The target is a phosphoesterase from Nitrososphaerota, possibly a single domain of the full protein. The binder is a nanobody, numbered sequentially along its chain rather than by an antibody scheme.

Target sequence: MKIGIISDTHDDIENVQEAIQIFNKNKVDYVIHAGDYVFPGIIKEFKNLNAKLIGVLGNNDGEKDGILKSFIEIDGEFKGDLGEIEIDGIKFGIYHGTNSRIKEIICRSQKYDILICGHTHKKEPQNSGTIKNNKETVILNPGSAHRKSVSISRSFEDTGQIILINTENKTYEFAYLSK

Starting nanobody: DVQLVESGGGLVQAGGSLRLSCAASGFTFSSNVMYWGRQAPGKGREWVSGISSDGDLKAYASSVKGRFTISRDNAKNTLYLQMNNLKPEDTALYYCVKRGTPTVKGSRGPRAYDYWGQGTQVTVSS

In silico complex, binder last:
């Protein structure tokens, strides 16, 4: 099966629409959103997603009832603060990562093969690779899907990222959203 | 096997109240978001309300917000819908719904994996 990973979309509608087109082109079976939609309206863009959207809350998700309502309206699967799902024999935990001690405890439990996170807006790991069969929980963080605004000392070139997972060959790859 | 058994429907005059129940089995109820849906005669299925697995978050269709209250008892594996100030347009077959997660490649698309009970009839007379 193929699984799309997206997180920290905030209000970047253009990047969300591009991510959906990449997911549909790759014929993913699921898309996991690790939180920080910020506005329920971003979730409605996923009505054009062919795959099932699965999501958890992030730390900036203040309109939580509205987020639940939006997930219902697109036939998505809302998991609250901590999601669990098994796909193709692989156990996924889904936690935004708001509390680093909680993230560490979940990871040390080794309950999951893969822990999907967001929050930091930083890729984890830094490069595409393979999921090793060593029983240790692997953390996958796509970074943010939204474009980061330029500050005085920062480049505008951070265009946002997603992950594509292939469960058949146990690979994950980063895909970059356009400028 | 997932089983969802609705009860509590009936005939009621407009302005009246009913409380629906859904007994759930065959899955871990306390780990699942649960929903009520309905189907009026000659119409498609529509969502009515949803509730998070711990019961803290609730959502309602605009047509029922303020009149209907969803709740759950995870110790009893039971979902509830309190319906107040019923209107003739609320007449429908009411369903308890669990979202499914596809485990088979090619089983894509919305609602293809949802589990629906047999439903309980609510009829509201004018």
């Amino acid at each position: 099966m193929k699984i799309g990973i997206i997180s920290d979309t905030h209000d970047d509608i253009e990047n969300v629409q591009e991510a959906i087109q990449i997911f549909n082109k790759n014929k993913v079976d699921y898309v996991i959103h690790a939180g920080d939609y910020v506005f329920p309206g971003i979730i409605k863009e996923f009505k054009n997603l062919n795959a099932k959207l699965i999501g958890v809350l992030g730390n900036n998700d203040g309109e939580k009832d509205g987020i639940l309502k939006s997930f219902i309206e697109i036939d998505g699967e809302f998991k609250g603060d901590l999601g669990e799902i098994e796909i193709d024999g692989i156990k996924f935990g889904i936690y935004h990562g708001t509390n680093s001690r909680i993230k560490e405890i979940i990871c040390r439990s080794q309950k999951y093969d893969i822990l999907i996170c967001g929050h930091t807006h930083k890729k984890e790991p830094q490069n595409s690779g393979t999921i090793k069969n060593n029983k240790e929980t692997v953390i996958l963080n796509p970074g943010s899907a939204h474009r980061k605004s330029v500050s005085i000392s920062r480049s505008f070139e951070d265009t946002g990222q997603i992950i594509l997972i292939n469960t058949e060959n146990k690979t994950y790859e980063f895909a970059y959203l356009s400028k | 096997d997932v089983q969802l058994v609705e009860s509590g429907g009936g005939l009621v005059q407009a302005g009246g109240s009913l409380r629906l129940s859904c007994a759930a089995s065959g899955f871990t109820f306390s780990s699942n978001v649960m929903y009520w849906g309905r189907q009026a005669p000659g119409k498609g299925r529509e969502w009515v309300s949803g509730i998070s697995s711990d019961g803290d978050l609730k959502a309602y269709a605009s047509s029922v917000k303020g009149r209907f209250t969803i709740s759950r008892d995870n110790a009893k594996n039971t979902l509830y819908l309190q319906m107040n100030n019923l209107k003739p347009e609320d007449t429908a077959l009411y369903y308890c719904v669990k979202r499914g997660t596809p485990t088979v490649k090619g089983s894509r698309g919305p609602r293809a994996y949802d589990y629906w009970g047999q439903g309980t009839q609510v009829t509201v007379s004018s």

The site spans a helical stretch of the target from Lys64 to Glu73, a loop from Asp75 to Gly80, and neighboring residues including Tyr30, Lys52 and Ile85. It mixes charged side chains with the hydrophobic Leu68, Ile72 and Phe78. All structures and outcomes here are computed predictions, untested by experiment.

Each design is made from, and compared with, the best one so far, called the reference. Initially that is the starting nanobody.

Q: What happens with lysine in place of Arg99 and serine in place of Lys105, both in CDR3?

A: Predicted affinity rises, and both substitutions enter the reference. Arg99 forms a salt bridge with target Asp75 and a hydrogen bond to the backbone of Ile72. Lysine keeps the bridge, gives up the hydrogen bond and lies against target Glu77, an acidic neighbor suited to its charge. Lys105 only grazes target Met1, and serine has no lasting contact here. Neither substitution can be credited separately.

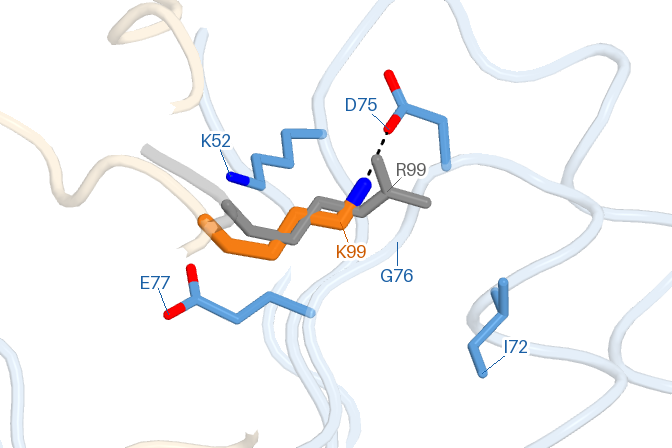
Lysine in place of Arg99 near target Ile72, Asp75 and Glu77, with the old side chain gray, the new one orange and target residues blue. Dashes in these pictures mark polar contacts in a single prediction; only those that persist from model to model count as bonds in the text.

Q: How does the nanobody fare with arginine in place of both Leu57 and Lys58 in CDR2?

A: The predicted effect is strongly negative, and the binder can no longer be placed reliably. In the reference, Leu57 rests against target Lys64 and Phe78, while the backbone of Lys58 hydrogen-bonds to target Asp65. Arginine at 57 would trade a hydrophobic contact for a positive charge beside a lysine, a plausible but unisolated cause.

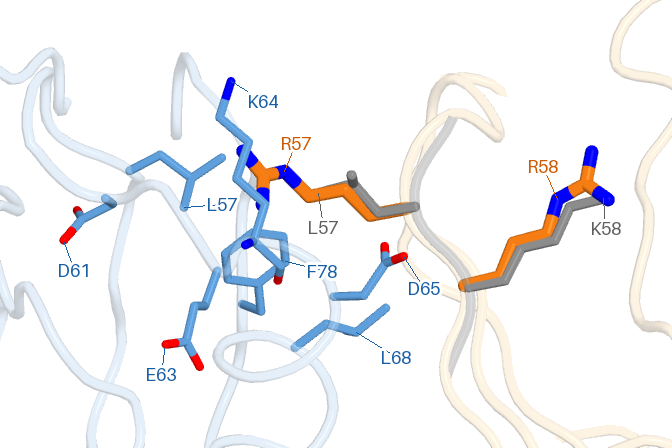
Arginines in place of binder Leu57 and Lys58, overlaid on the earlier pose near target Lys64, Asp65 and Phe78.

Q: What about glutamate in place of Ala59 in CDR2, with glutamine in place of Thr101 in CDR3?

A: Predicted affinity falls sharply, leaving no dependable binding geometry. Ala59 sits against target Leu68 and Lys69, whereas Thr101 just brushes target Glu77 and Lys79. Glutamate might seem a good partner for Lys69, but it may be too large and polar for the space beside Leu68. The glutamine could also contribute.

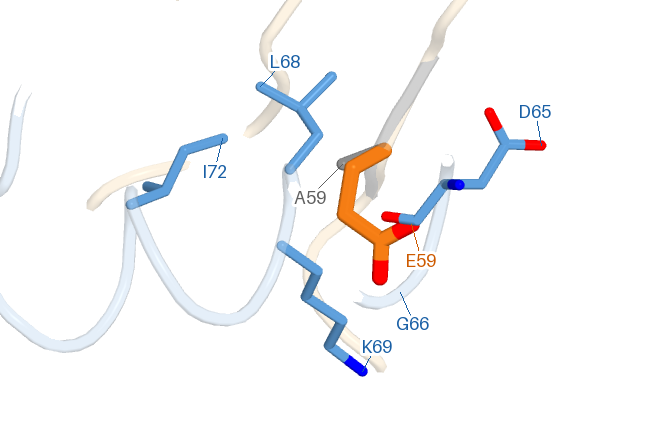
Glutamate in place of Ala59, overlaid on the earlier pose near target Asp65, Leu68 and Lys69.

Q: What does glutamate in place of Tyr35 in CDR1 do?

A: This single substitution has a large negative predicted effect. The tyrosine ring lies against target Ile72, and with glutamate the position of the whole binder becomes uncertain. A charged carboxylate is probably a poor replacement for an aromatic ring over this hydrophobic side chain.

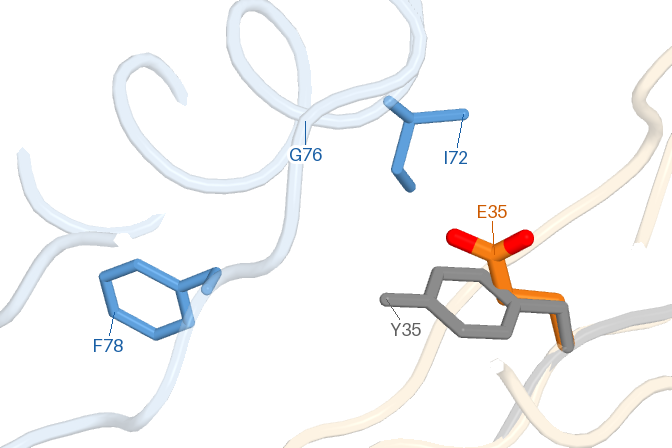
Glutamate in place of Tyr35, overlaid on the earlier pose near target Ile72 and Phe78.

Q: What follows from isoleucine in place of both Asp56 in CDR2 and Ala112 in CDR3?

A: Predicted affinity falls a long way, and no trustworthy complex emerges. Asp56 has only a glancing contact with target Asp65, and Ala112 has no consistent partner, so the contacts do not explain the result. Bulky, branched side chains may disturb the shapes of these loops.

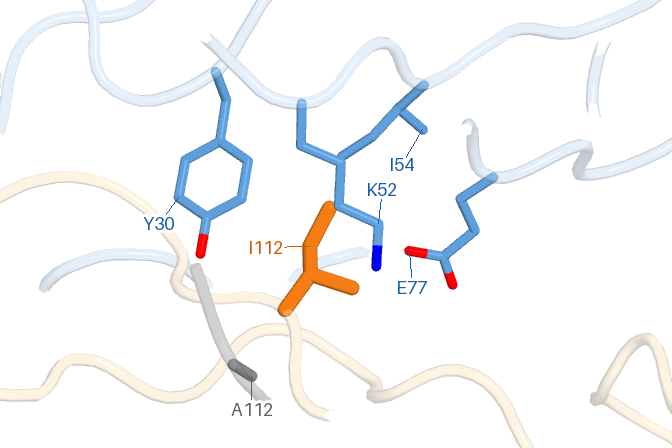
Isoleucine in place of Ala112, overlaid on the earlier pose near target Lys52, Ile54 and Glu77.

Q: How does glycine in place of Asp114 in CDR3 turn out?

A: The predicted effect is strongly negative, with the binder's placement left unresolved. Asp114 lies close to target Asp75, so removing its like charge might be expected to help, and the contacts offer no reason for the loss. Aspartate may support the conformation of CDR3, or glycine may make the loop too flexible.

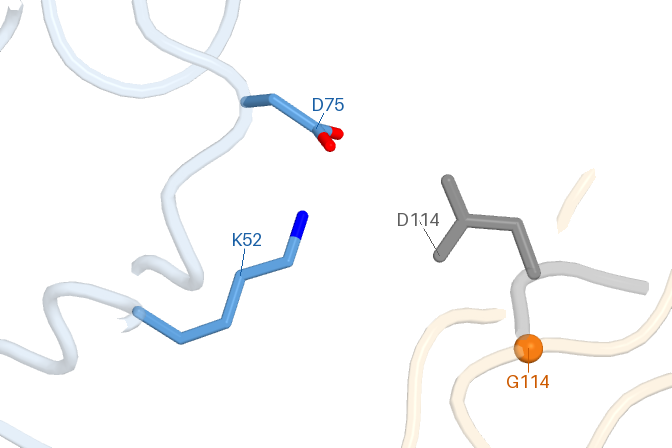
Glycine in place of Asp114, with target Lys52 and Asp75.

Q: What comes of tyrosine in place of Lys99 and lysine in place of Gly100, neighbors in CDR3?

A: Predicted affinity falls steeply, and the design has no reliable pose. In the reference, Lys99 pairs with target Asp75 and touches Glu77, while the Gly100 backbone hydrogen-bonds to target Lys52. The substitutions remove a positive charge from an acidic spot and add one near a lysine. Either could be responsible.

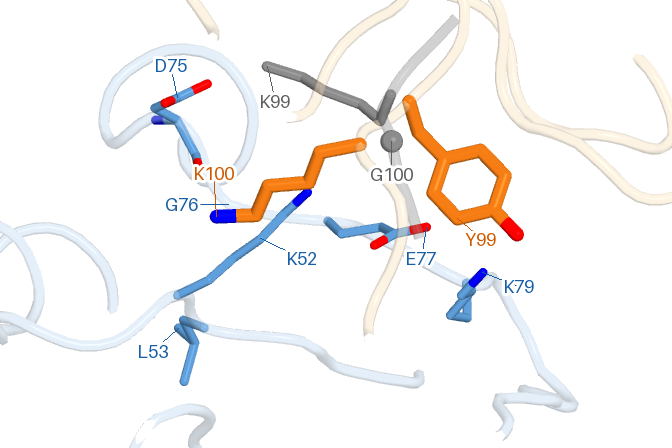
Tyrosine in place of Lys99 and lysine in place of Gly100, overlaid on the earlier pose near target Lys52, Asp75 and Glu77.

Q: And leucine in place of Gly100, on its own?

A: Predicted affinity falls. Leucine reaches target Ile54 and Glu77, and its backbone hydrogen bond goes to Glu77, where glycine's goes to Lys52. Binder Ala112 also comes to touch target Lys52. The added contacts bring no net benefit, perhaps because making room for a side chain shifts the loop from a more favorable arrangement.

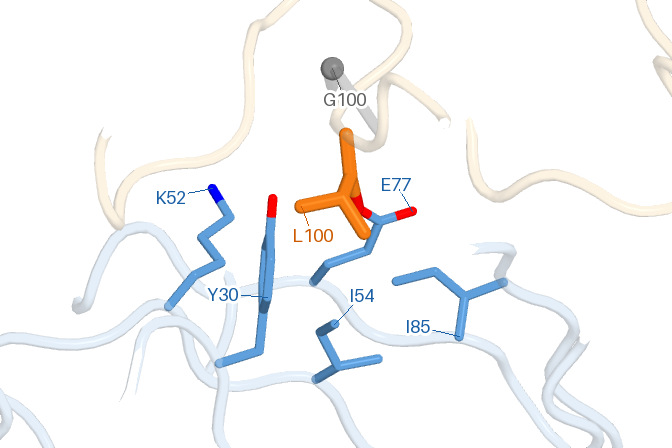
Leucine in place of Gly100, with target Lys52, Ile54 and Glu77.

Q: What is the effect of phenylalanine in place of Val33 in CDR1?

A: The predicted effect is positive, and this design becomes the reference. Valine touches only target Phe78, but the ring extends across Leu68, Phe78, Lys79 and Gly80, probably covering that largely hydrophobic patch more fully. Elsewhere, binder Ser62 gains a hydrogen bond to target Lys69, and binder Leu57 loses contact with Phe78. As the sole substitution, phenylalanine can take the credit.

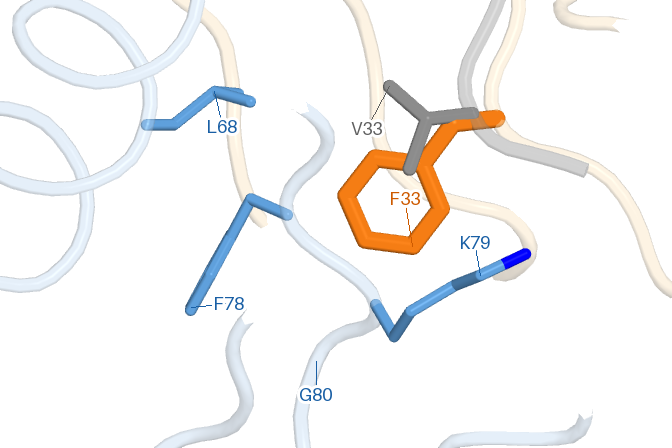
Phenylalanine in place of Val33, with target Leu68, Phe78, Lys79 and Gly80.

Q: What happens with threonine in place of Tyr35 and leucine in place of Pro110 in CDR3?

A: Predicted affinity falls markedly, and how the binder sits becomes unclear. Tyr35 covers target Ile72, and Pro110 now rests against target Lys52. Threonine offers much less surface than tyrosine, while leucine lacks proline's restraint on the backbone. Both are plausible costs that this design cannot separate.

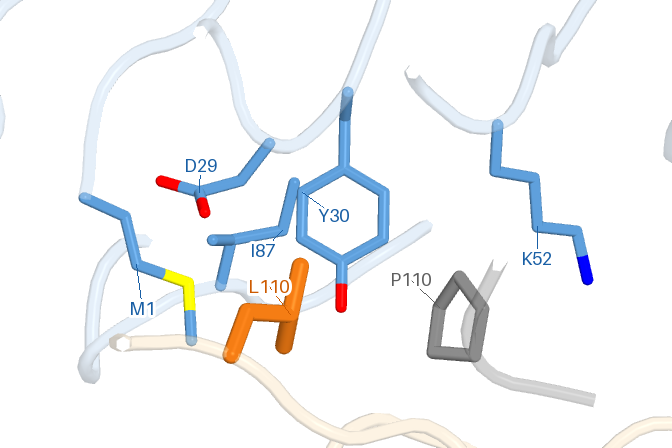
Leucine in place of Pro110, overlaid on the earlier pose near target Tyr30 and Lys52.

Q: How do histidine in place of Lys99 and asparagine in place of Gly106 affect CDR3?

A: The predicted effect is heavily negative, and no convincing pose results. In the current reference, Lys99 lies along target Glu77, and Gly106 skims target Asp29. Histidine is shorter than lysine and mostly neutral, so it may suit this acidic loop less well. Asparagine could also restrict a turn that glycine permits.

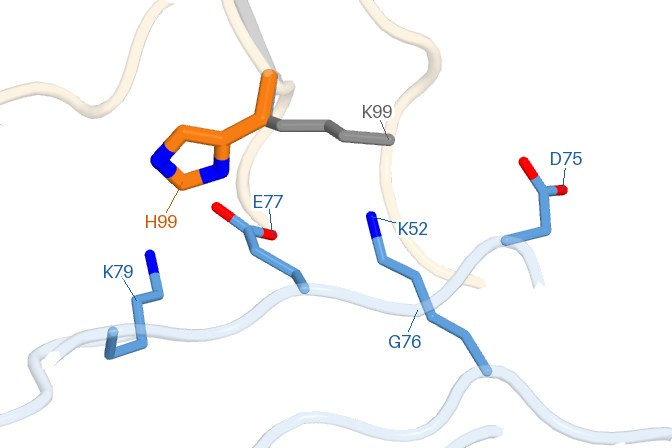
Histidine in place of Lys99, overlaid on the earlier pose near target Asp75 and Glu77.

Q: What about glutamine in place of Arg111 and arginine in place of Tyr113, both in CDR3?

A: Predicted affinity falls sharply. Arg111 lies against target Asp75 and forms a salt bridge with it, but neutral glutamine makes no persistent contact. Position 113 stays free of the target with either residue, and binder Lys99 loses its contact with target Glu77. CDR3 appears to loosen its hold on the acidic loop, through either substitution or both.

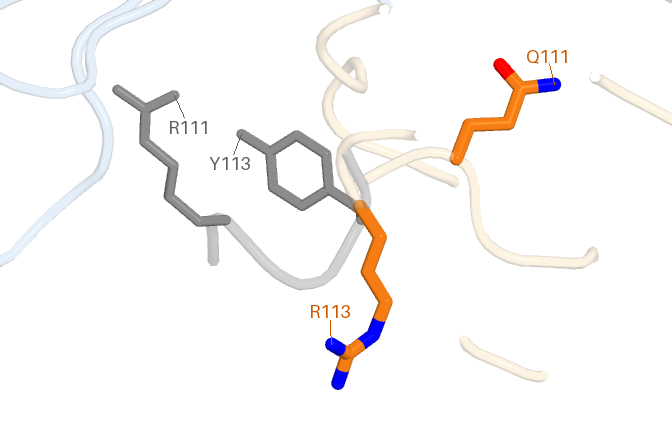
Glutamine in place of Arg111 and arginine in place of Tyr113, with the old binder overlaid on the new pose and no target residue near enough to draw.

Q: What results from asparagine in place of Gly106, paired with tyrosine in place of Arg111?

A: A large negative effect is predicted, and the binder finds no well-defined position. Gly106 is only marginally in touch with target Asp29, whereas Arg111 supplies a charge pairing with target Asp75 that tyrosine cannot reproduce. That is a likely cost, although the asparagine, shared with the histidine design, remains a suspect too.

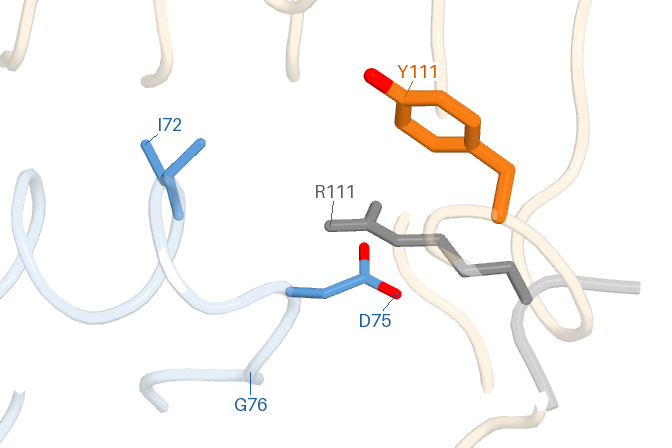
Tyrosine in place of Arg111, overlaid on the earlier pose near target Ile72 and Asp75.

Q: How does the design with glycine in place of Arg111 and aspartate in place of Tyr113 fare?

A: Predicted affinity falls, though less than with the other replacements of Arg111. Glycine loses the salt bridge and hardly reaches target Asp75, while position 113 again has no regular partner. Binder Thr101 gains contact with target Tyr30, and the Pro102 backbone hydrogen-bonds to it, which may partly compensate. All these Arg111 replacements lose the bridge, so that loss alone cannot explain their differing severity.

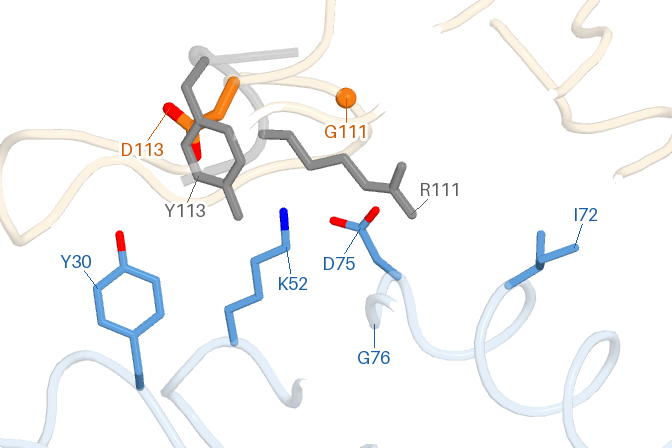
Glycine in place of Arg111 and aspartate in place of Tyr113, with target Tyr30, Lys52 and Asp75.

Q: What happens with valine in place of Tyr35 and tyrosine in place of Gly109 in CDR3?

A: The predicted effect is strongly negative. Valine still touches target Ile72, and the new tyrosine grazes target Met1 and Tyr30, where glycine has no stable contact. However, binder Phe33 leaves target Leu68, Lys79 and Gly80 and picks up Glu77. Binder Leu57 regains target Phe78, and Arg111 hydrogen-bonds to the backbone of target Asn50. The interface seems to shift, suggesting that touching Ile72 is not enough, though either substitution could drive the movement.

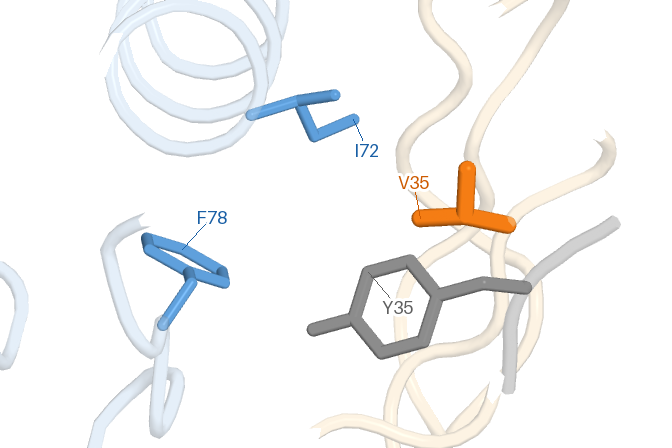
Valine in place of Tyr35, with target Ile72 and Phe78.

Q: What does valine in place of Ala59 do by itself?

A: Predicted affinity falls. Valine keeps alanine's contacts with target Leu68 and Lys69 and adds Asp65. Binder Leu57 also gains target Asp65 and Leu68, and Pro102 reaches target Ile87. Yet the binder loses the hydrogen bonds from the Lys58 backbone to Asp65 and from Ser62 to Lys69, along with the Arg111 salt bridge to Asp75. The extra bulk probably nudges these polar partners out of alignment.

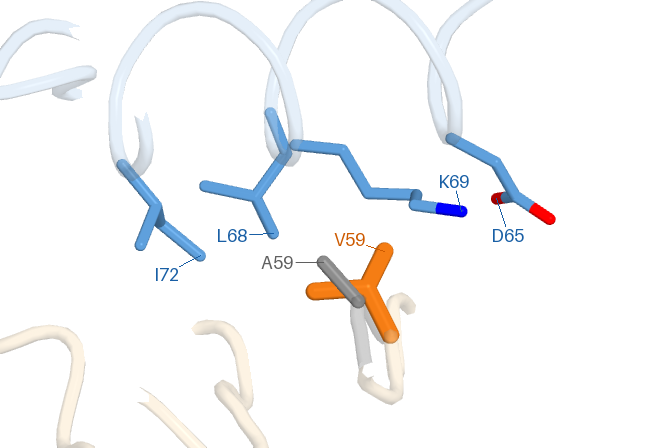
Valine in place of Ala59, with target Asp65, Leu68 and Lys69.

Q: What comes of glutamine in place of Tyr35 and tyrosine in place of Arg108 in CDR3?

A: Predicted affinity falls greatly, with no credible placement of the binder. Arg108 has no sustained target contact in the reference, while Tyr35 covers target Ile72. Loss of that ring is the likelier cause, in keeping with the other substitutions at 35, but the tyrosine at 108 is not tested alone.

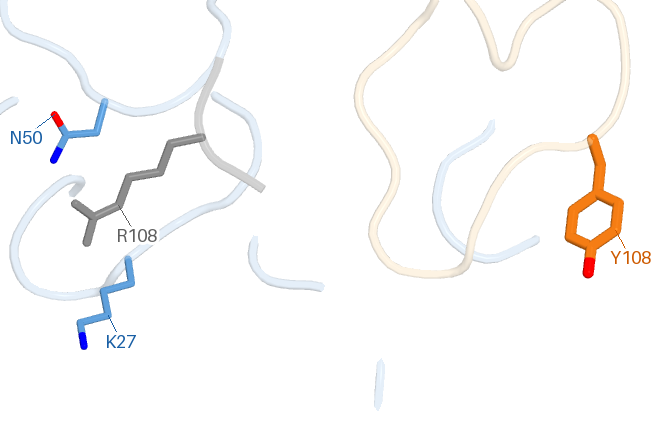
Tyrosine in place of Arg108, overlaid on the earlier pose near target Lys27 and Asn50.

The best design overall carries phenylalanine in place of Val33, lysine in place of Arg99 and serine in place of Lys105. Its predicted affinity is far above that of the starting nanobody, and its interface is modelled with moderate confidence.

Final nanobody: DVQLVESGGGLVQAGGSLRLSCAASGFTFSSNFMYWGRQAPGKGREWVSGISSDGDLKAYASSVKGRFTISRDNAKNTLYLQMNNLKPEDTALYYCVKKGTPTVSGSRGPRAYDYWGQGTQVTVSS

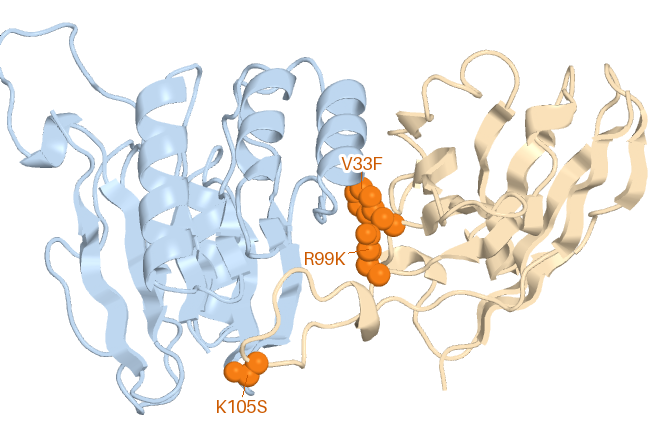
The final complex, with the target pale blue, the binder pale orange and side chains that differ from the start as orange spheres.

For this target, the predictions favor aromatic side chains over the hydrophobic patch: binder Phe33 across target Leu68 and Phe78, and Tyr35 on Ile72. Framework Trp47, never varied, adds cover over target Lys69, Ile72 and Glu73. Beside the helix, they favor the small alanine at binder position 59, which appears to leave room for hydrogen bonds from Lys58 and Ser62.

In CDR3, the predictions favor long, positively charged side chains facing the acidic loop, with binder Lys99 at target Glu77 and Arg111 at Asp75, although neither is tested in isolation. Binder Pro102, against target Tyr30 and Ile85, and Pro110, against Lys52, line the edge of the site. The substitutions to avoid, by these predictions, are smaller or charged replacements for Tyr35, added bulk at 59 or 100, and glycine in place of Asp114, even though that aspartate sits near a like charge.